# Side-chain requirements for a nanobody against a Leptospira STAS domain

A helical surface that mixes exposed leucines and methionines with charges of both signs poses a double problem: a binder must cover the hydrophobic groups without leaving the charged ones cut off from water and unpartnered. The target here, a STAS domain-containing protein from Leptospira, presents such a surface.

Target sequence: MQELPYEIEQEKVNGTVIVQIKGRMESGPLDKITQTILDEMIAPDRKFLVLDFSELRYISSLGIRMILDVKMSLQKKSKEVALVGVSSSISQVFHLLGLSGAFQFYDSRQDALKYYEENSKK

Starting nanobody: QVQLVESGGGLVQAGGSLRLSCVVSGSDLSKNIMGWYRQAPGKQRELVAAINFRGLTIYVDSVKGRFTISKDNAKKTVYLQMNSLKPEDTADYFCNLMILGDGFGTVWGQGTQVTVSS

Predicted structure:
Amino acid sequence: MQELPYEIEQEKVNGTVIVQIKGRMESGPLDKITQTILDEMIAPDRKFLVLDFSELRYISSLGIRMILDVKMSLQKKSKEVALVGVSSSISQVFHLLGLSGAFQFYDSRQDALKYYEENSKK
Amino acid sequence: QVQLVESGGGLVQAGGSLRLSCVVSGSDLSKNIMGWYRQAPGKQRELVAAINFRGLTIYVDSVKGRFTISKDNAKKTVYLQMNSLKPEDTADYFCNLMILGDGFGTVWGQGTQVTVSS
Repeated sequence: MQELPYEIEQEKVNGTVIVQIKGRMESGPLDKITQTILDEMIAPDRKFLVLDFSELRYISSLGIRMILDVKMSLQKKSKEVALVGVSSSISQVFHLLGLSGAFQFYDSRQDALKYYEENSKK
Repeated sequence: QVQLVESGGGLVQAGGSLRLSCVVSGSDLSKNIMGWYRQAPGKQRELVAAINFRGLTIYVDSVKGRFTISKDNAKKTVYLQMNSLKPEDTADYFCNLMILGDGFGTVWGQGTQVTVSS
């Protein structure tokens, strides 16, 4: 099995799926990762996705494209995605591509979970 | 040689509407994300709306419900319908083609100015 430049861990907290991506998100089977995330979000009670970037060291524009495709797909189904733990270097990639305003950012998982918990009671 | 030509900008009263067009040449829209960006004086160029090859869309919060991005693949044209315009929408608007792959780049048009007067 080929070594990948990143690791993925996932966790479910009520209606929130948390996906943590670690390492370098620059190449490899990004389409497969996208499909895995979308499959986890199929269930009707899974309304919120948290992408945890706190251990993400690098992301390419192709990686950004993947995240945007995920957001577009989830938004079509009235599901939300937030990014947490984005470092200054990763934030610069979003700024260079003009995409900072396209996403919701939180400092931590706890902040994002609190927001989603409060809004899931609507 | 990929080229993008924006049009449809101009001066409009607050509450009015404009439709921007972006004609794309030299590229296949079927595998790309197309976007509209804007840049106000002294600010960074930032996303307004994007549409992928499947027709799924995204909007920044400040324009949701007022702006609609769409495309016509046969005419290789991407549109931005802007309704209920506000003075805050005043900016240069740029069409963008996000190219996939390891050697990625974005392709930008020349821009079209939108000025919304109160």

Residues are numbered sequentially along each chain, without an antibody numbering scheme. All structures and binding outcomes are predictions, with no measured affinities behind them.

At the start, the nanobody's CDR1 places Ile33 against target Arg65 and Leu68, CDR2 lies around target Met72, and CDR3 reaches target Ser61 and Arg65. Framework residues Tyr37 and Leu47 meet the target around Gly98. A script chooses the changes, and each design is built on and compared with the incumbent, the best design so far. Changes always refer to the binder.

## CDR3 beside target Ser61

The first design, p.Gly103Ser, is more likely to bind, by the model, and becomes the incumbent. Glycine has no steady partner, whereas serine grazes target Ser61. So light a contact explains little, although serine may also restrict the loop's flexibility.

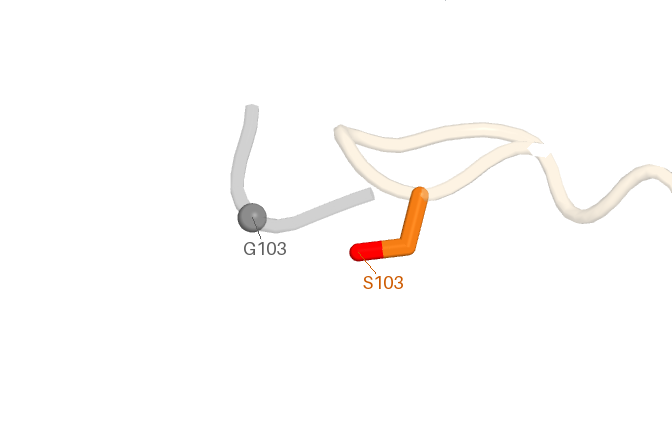
The change p.Gly103Ser, with the old binder laid onto the new pose, the old side chain gray and the new orange; target residues, elsewhere blue, are too distant to draw. Dashes in these pictures mark polar contacts in a single prediction; some don't hold up in repeat predictions, and the text doesn't count them.

With p.Asp102Gln, predicted binding is weaker, and aspartate stays. Both residues hydrogen-bond to target Ser61 through the backbone, and new packing appears elsewhere, including binder Phe53 against target Arg65. The lost negative charge may matter more than these gains.

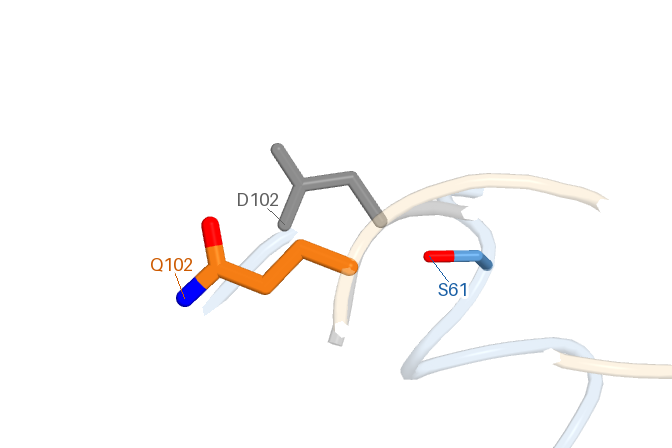
The change p.Asp102Gln beside target Ser61.

## The three loops along the target helix

The modelled interaction gets stronger with p.Ile58Leu, which is carried forward. Both isomers rest against target Lys71 and Met72, so the contacts do not explain the gain at this CDR2 position.

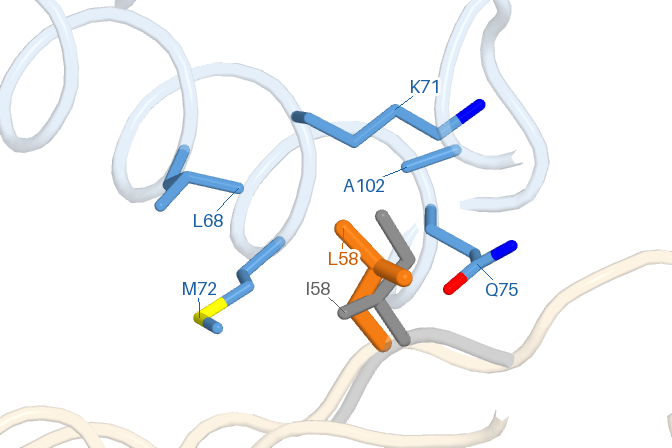
The change p.Ile58Leu among target Leu68, Lys71, Met72, Gln75 and Ala102.

The pair p.Ile33Asp + p.Leu58Met leaves predicted binding about the same and is not kept. Binder Asp33 replaces packing against target Arg65 with a salt bridge, but sits near the like charge of target Asp69, which loses its hydrogen bond to binder Asn52. The methionine retains leucine's partners and adds target Ala102. Gains and costs may cancel.

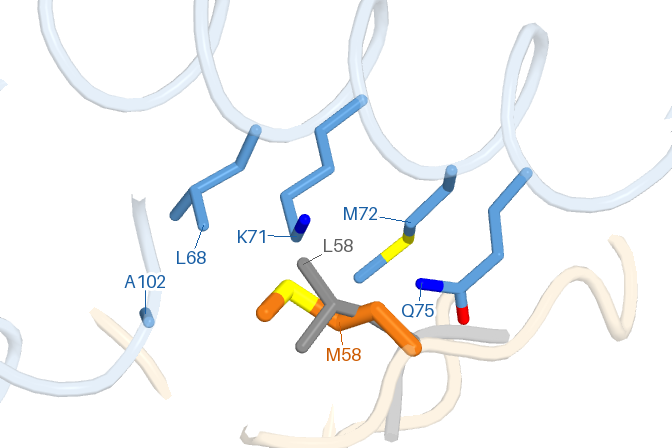
The change p.Leu58Met among target Leu68, Lys71, Met72, Gln75 and Ala102.

Under p.Leu56Gly, the modelled interaction gets weaker, and the incumbent stands. This CDR2 leucine lies against target Ser73 and Lys76, while glycine only brushes target Met72 and Lys76. New contacts elsewhere, including a salt bridge from binder Arg54 to target Asp69, apparently cannot make up for the missing side chain.

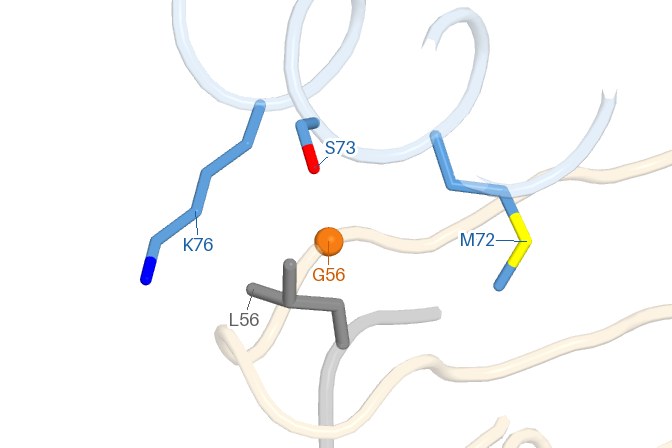
The change p.Leu56Gly facing target Met72, Ser73 and Lys76.

The design p.Tyr59Thr + p.Ser103Leu is about as likely to bind as the incumbent, by the model, and is set aside. Backbone hydrogen bonds from binder Tyr59 to target Gln75 and from binder Ser103 to target Ser61, both present in the incumbent, fade to marginal contacts. Binder Tyr37 gains a hydrogen bond to the backbone of target Leu97, perhaps in compensation.

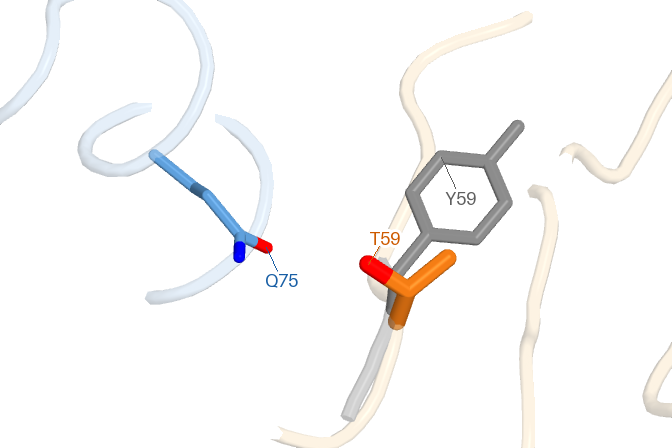
The change p.Tyr59Thr next to target Gln75.

Predicted binding is weaker for p.Asp102Ala, which is dropped. Aspartate lightly touches target Ser61 and Leu62, and alanine has no steady partner. Binder Asn52 also loses its bond to target Asp69, and binder Phe104 leaves target Ile64. Since glutamine is disfavored here too, the carboxylate may contribute through electrostatics or loop shape.

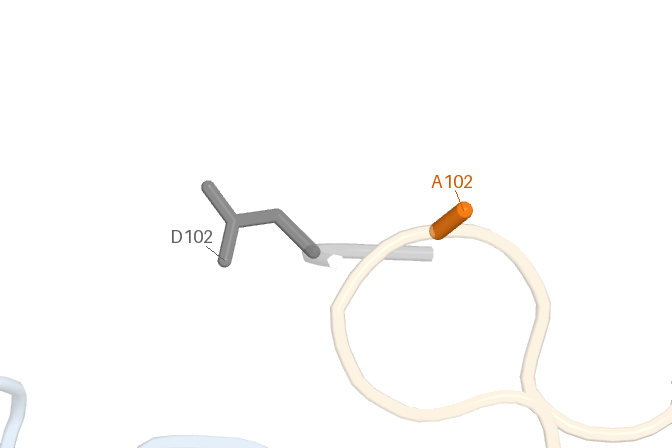
The change p.Asp102Ala, with the old binder laid onto the new pose and no target residue near enough to draw.

With p.Asn52Phe + p.Ser103Asp, the nanobody is far less likely to bind, by the model, and neither change is kept. In the incumbent, Asn52 hydrogen-bonds to target Asp69 and touches target Met72, while Ser103 makes a backbone bond to target Ser61. The variant cannot be placed reliably. A bulky ring unable to replace the amide's bond is a plausible cause, but the two changes are not separated.

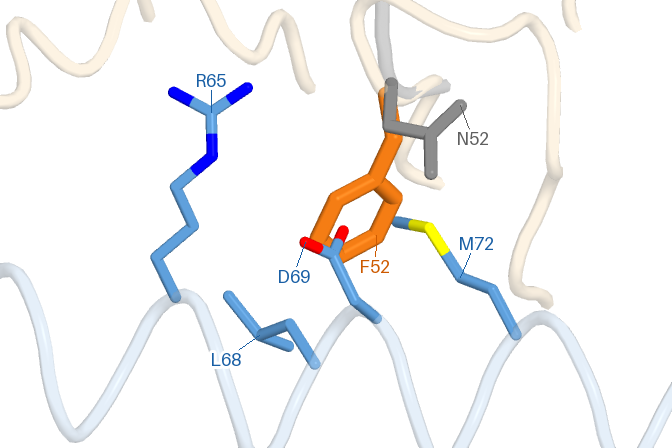
The change p.Asn52Phe, laid onto the earlier design's pose, with target Arg65, Leu68, Asp69 and Met72.

After p.Ile51Leu, the modelled interaction gets weaker, so isoleucine remains. Either residue only skims target Met72, but the neighboring binder Asn52 loses its hydrogen bond to target Asp69. The effect may therefore be indirect, through the positioning of CDR2.

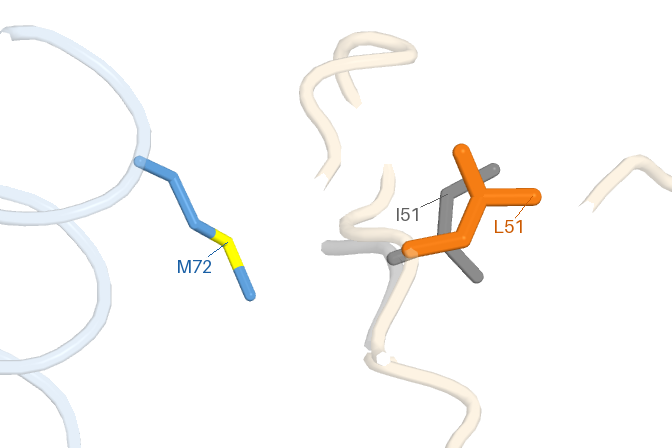
The change p.Ile51Leu near target Met72.

The change p.Tyr59His makes no appreciable difference to predicted binding and is not adopted. The backbone hydrogen bond to target Gln75 again gives way to a faint contact, suggesting that this bond contributes little.

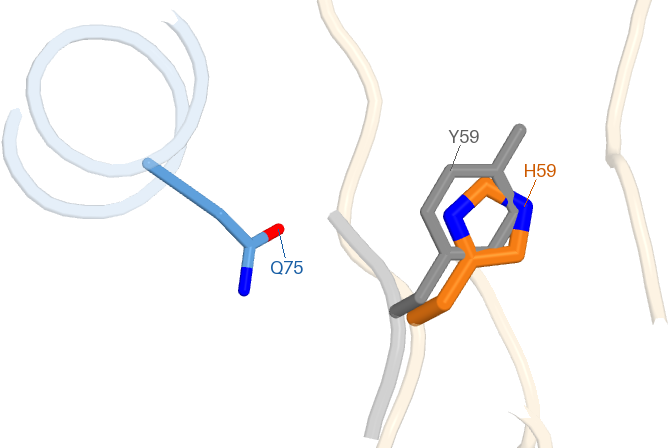
The change p.Tyr59His beside target Gln75.

For p.Ile51Pro + p.Ser103Asp, predicted binding is far weaker, and the incumbent holds. The original residues offer a light touch on target Met72 and a backbone bond to target Ser61, respectively; the variant has no dependable pose to compare. Proline could distort the strand entering CDR2, but binder Asp103 occurs in both designs so far that lack a pose and is equally suspect.

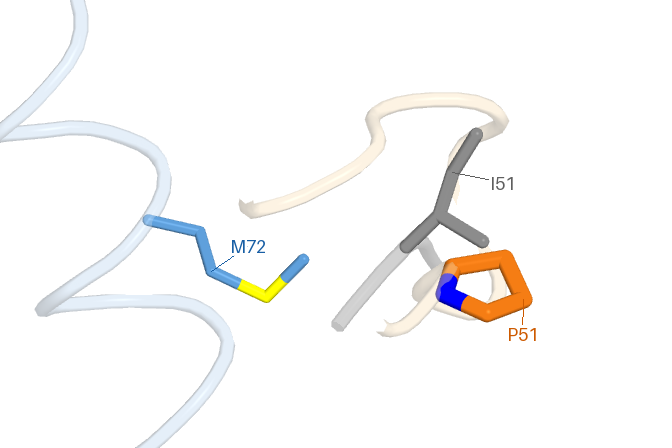
The change p.Ile51Pro with target Met72.

Combining p.Leu56Glu + p.Phe104Leu makes the modelled interaction far stronger and gives a new incumbent. Glutamate keeps leucine's contacts with target Ser73 and Lys76 and adds target Met72, despite approaching the like charge of target Asp69. In CDR3, the new leucine gives up phenylalanine's contacts with target Ser61, Ile64 and Leu97. Meanwhile binder Ile33 gains target Asp69 and Met72, and binder Ala50 also reaches that methionine. The nanobody may settle more closely on the helix, although neither change can be credited alone.

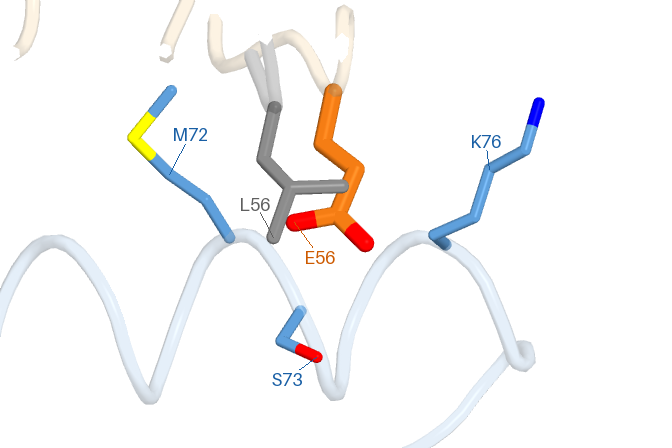
The change p.Leu56Glu facing target Met72, Ser73 and Lys76.

## Around target Arg65, Asp69 and Met72

Predicted binding is essentially unchanged by p.Ile51Tyr, which is not retained. Tyrosine, like isoleucine, scarcely reaches target Met72. Binder Arg54 and Glu56 gain hydrogen bonds to the target backbone at Asp69 and Ser73, respectively, showing that extra bonds need not improve a prediction.

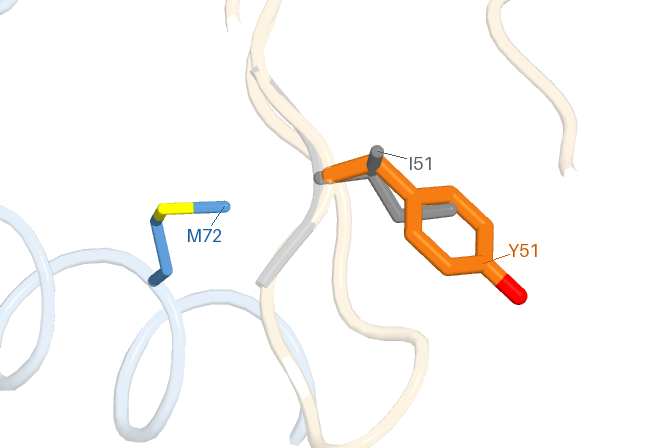
The change p.Ile51Tyr near target Met72.

The design p.Leu100Ser is much less likely to bind, by the model, and is discarded. This CDR3 leucine spans target Arg65, Met66 and Asp69, whereas serine holds no steady contact. Binder Ile33 also loses target Met72, and binder Thr106 loses target Arg65. New hydrogen bonds to target Ser73 seem a poor exchange for a hydrophobic side chain long enough to cover this patch.

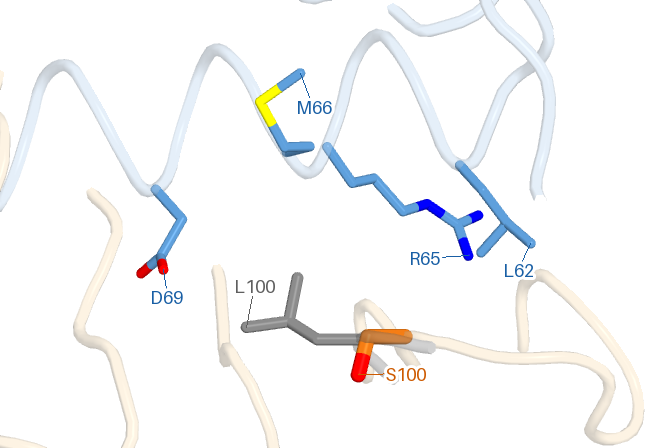
The change p.Leu100Ser opposite target Leu62, Arg65, Met66 and Asp69.

With p.Ile33Leu, predicted binding is far weaker, and isoleucine stays. It touches target Leu68, Asp69 and Met72, of which leucine keeps only the methionine. Binder Met98 also loses target Leu68, and binder Leu100 loses target Met66 and Asp69. As the isomers are similarly hydrophobic, shape probably matters, both for direct fit and for seating CDR3.

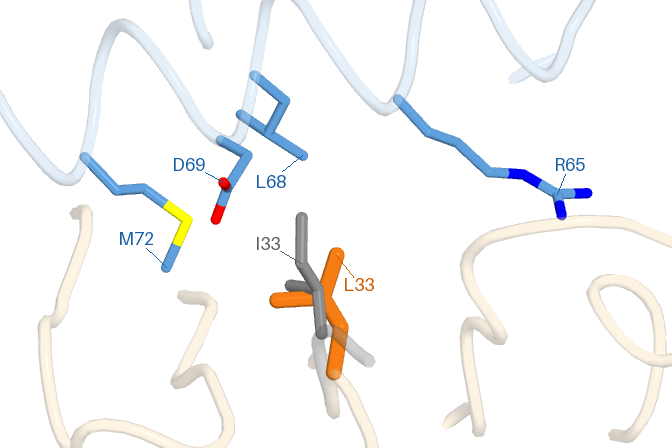
The change p.Ile33Leu among target Arg65, Leu68, Asp69 and Met72.

The change p.Glu56Ile makes the modelled interaction much weaker and is rejected. Isoleucine keeps target Met72 and Lys76 but loses target Ser73. Although the like-charge pairing disappears, so do binder Arg54's salt bridge and binder Ile33's contacts with target Asp69 and Met72. Glutamate thus matters in this background, perhaps because its methylenes pack while its charge complements target Lys76.

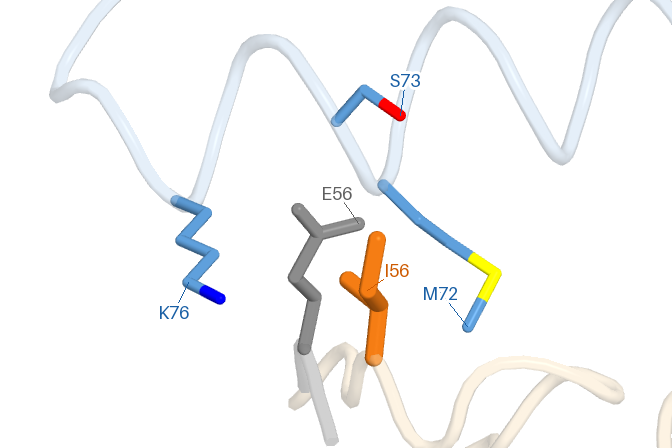
The change p.Glu56Ile facing target Met72, Ser73 and Lys76.

Under p.Ile51Val, predicted binding stays level, and the incumbent remains. The smaller residue makes the same glancing contact with target Met72, consistent with a side chain that contributes little directly.

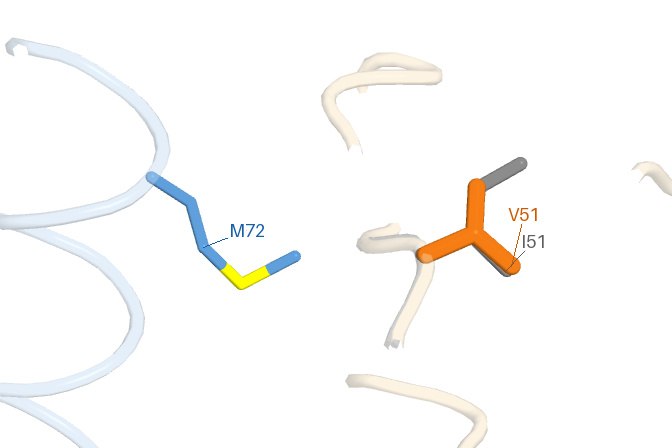
The change p.Ile51Val near target Met72.

Introducing p.Asn52Ile leaves the nanobody far less likely to bind, by the model, so asparagine is kept. Its amide bonds to target Asp69 while resting against target Met72; with isoleucine, no reliable pose emerges. This single change isolates the position and suggests a need for a compact hydrogen-bond donor.

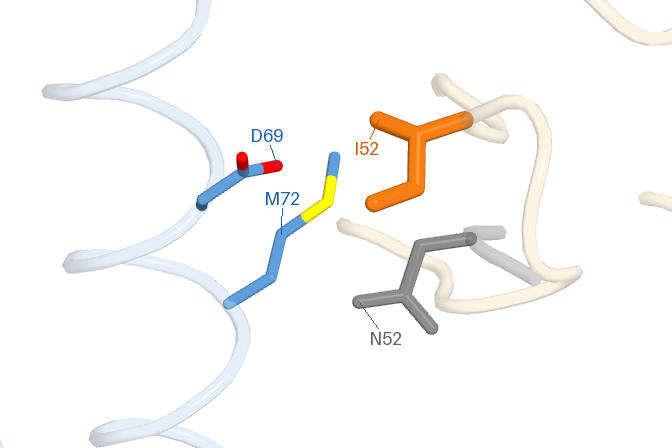
The change p.Asn52Ile with target Asp69 and Met72.

The reversion p.Leu58Ile leaves the modelled interaction about as strong, and leucine is retained. Both touch target Lys71 and Met72, with isoleucine trading target Ala102 for Leu68, while binder Ala50 and Thr106 lose their packing. Leucine's earlier advantage may depend on the surrounding sequence.

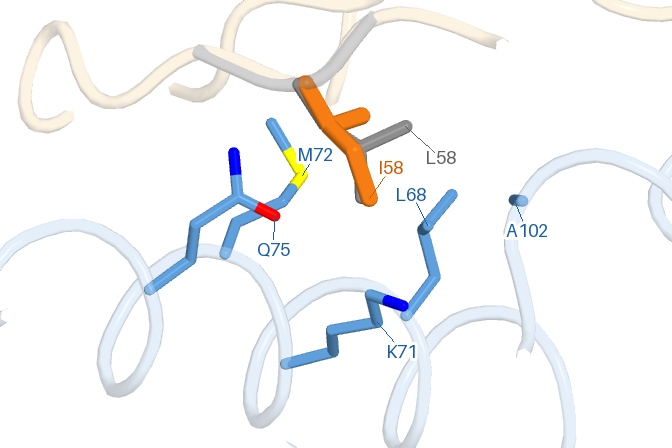
The change p.Leu58Ile among target Leu68, Lys71, Met72, Gln75 and Ala102.

## The interface as a whole

The best design overall carries p.Leu56Glu + p.Ile58Leu + p.Gly103Ser + p.Phe104Leu. Its predicted binding is far stronger than that of the starting nanobody, and its interface is modelled with confidence.

Final nanobody: QVQLVESGGGLVQAGGSLRLSCVVSGSDLSKNIMGWYRQAPGKQRELVAAINFRGETLYVDSVKGRFTISKDNAKKTVYLQMNSLKPEDTADYFCNLMILGDSLGTVWGQGTQVTVSS

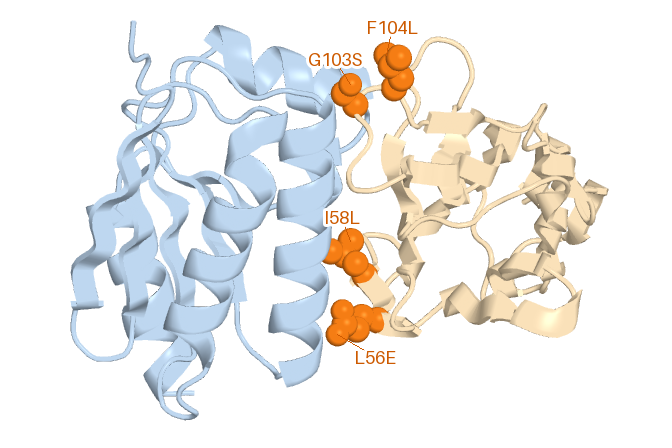
The final complex, with the target pale blue, the binder pale orange and side chains that differ from the start as orange spheres.

The predictions favor a binder that covers the target helix from Arg65 to Lys76 with closely fitting aliphatic groups and supplies polar partners for target Asp69. Binder Ile33 and Leu100 provide central packing, supported by leucine or isoleucine at position 58. Binder Asn52 and Arg54 meet the aspartate with a hydrogen bond and a salt bridge. Glutamate is favored at binder position 56, aspartate at 102 and serine over glycine at 103, while 104 need not be aromatic alongside Glu56. Framework contacts around target Gly98 persist but, like Arg54, are never varied.

The predictions disfavor hydrophobic replacements for binder Asn52, serine at 100, leucine at 33, glycine or isoleucine at 56, and removal of the charge at 102. Proline at 51 and aspartate at 103 warrant caution, although neither is tested alone. Binder position 59 is comparatively permissive, and 51 accepts valine or tyrosine though not leucine. Against this surface, even an exchange of isomers has to be judged by its fit.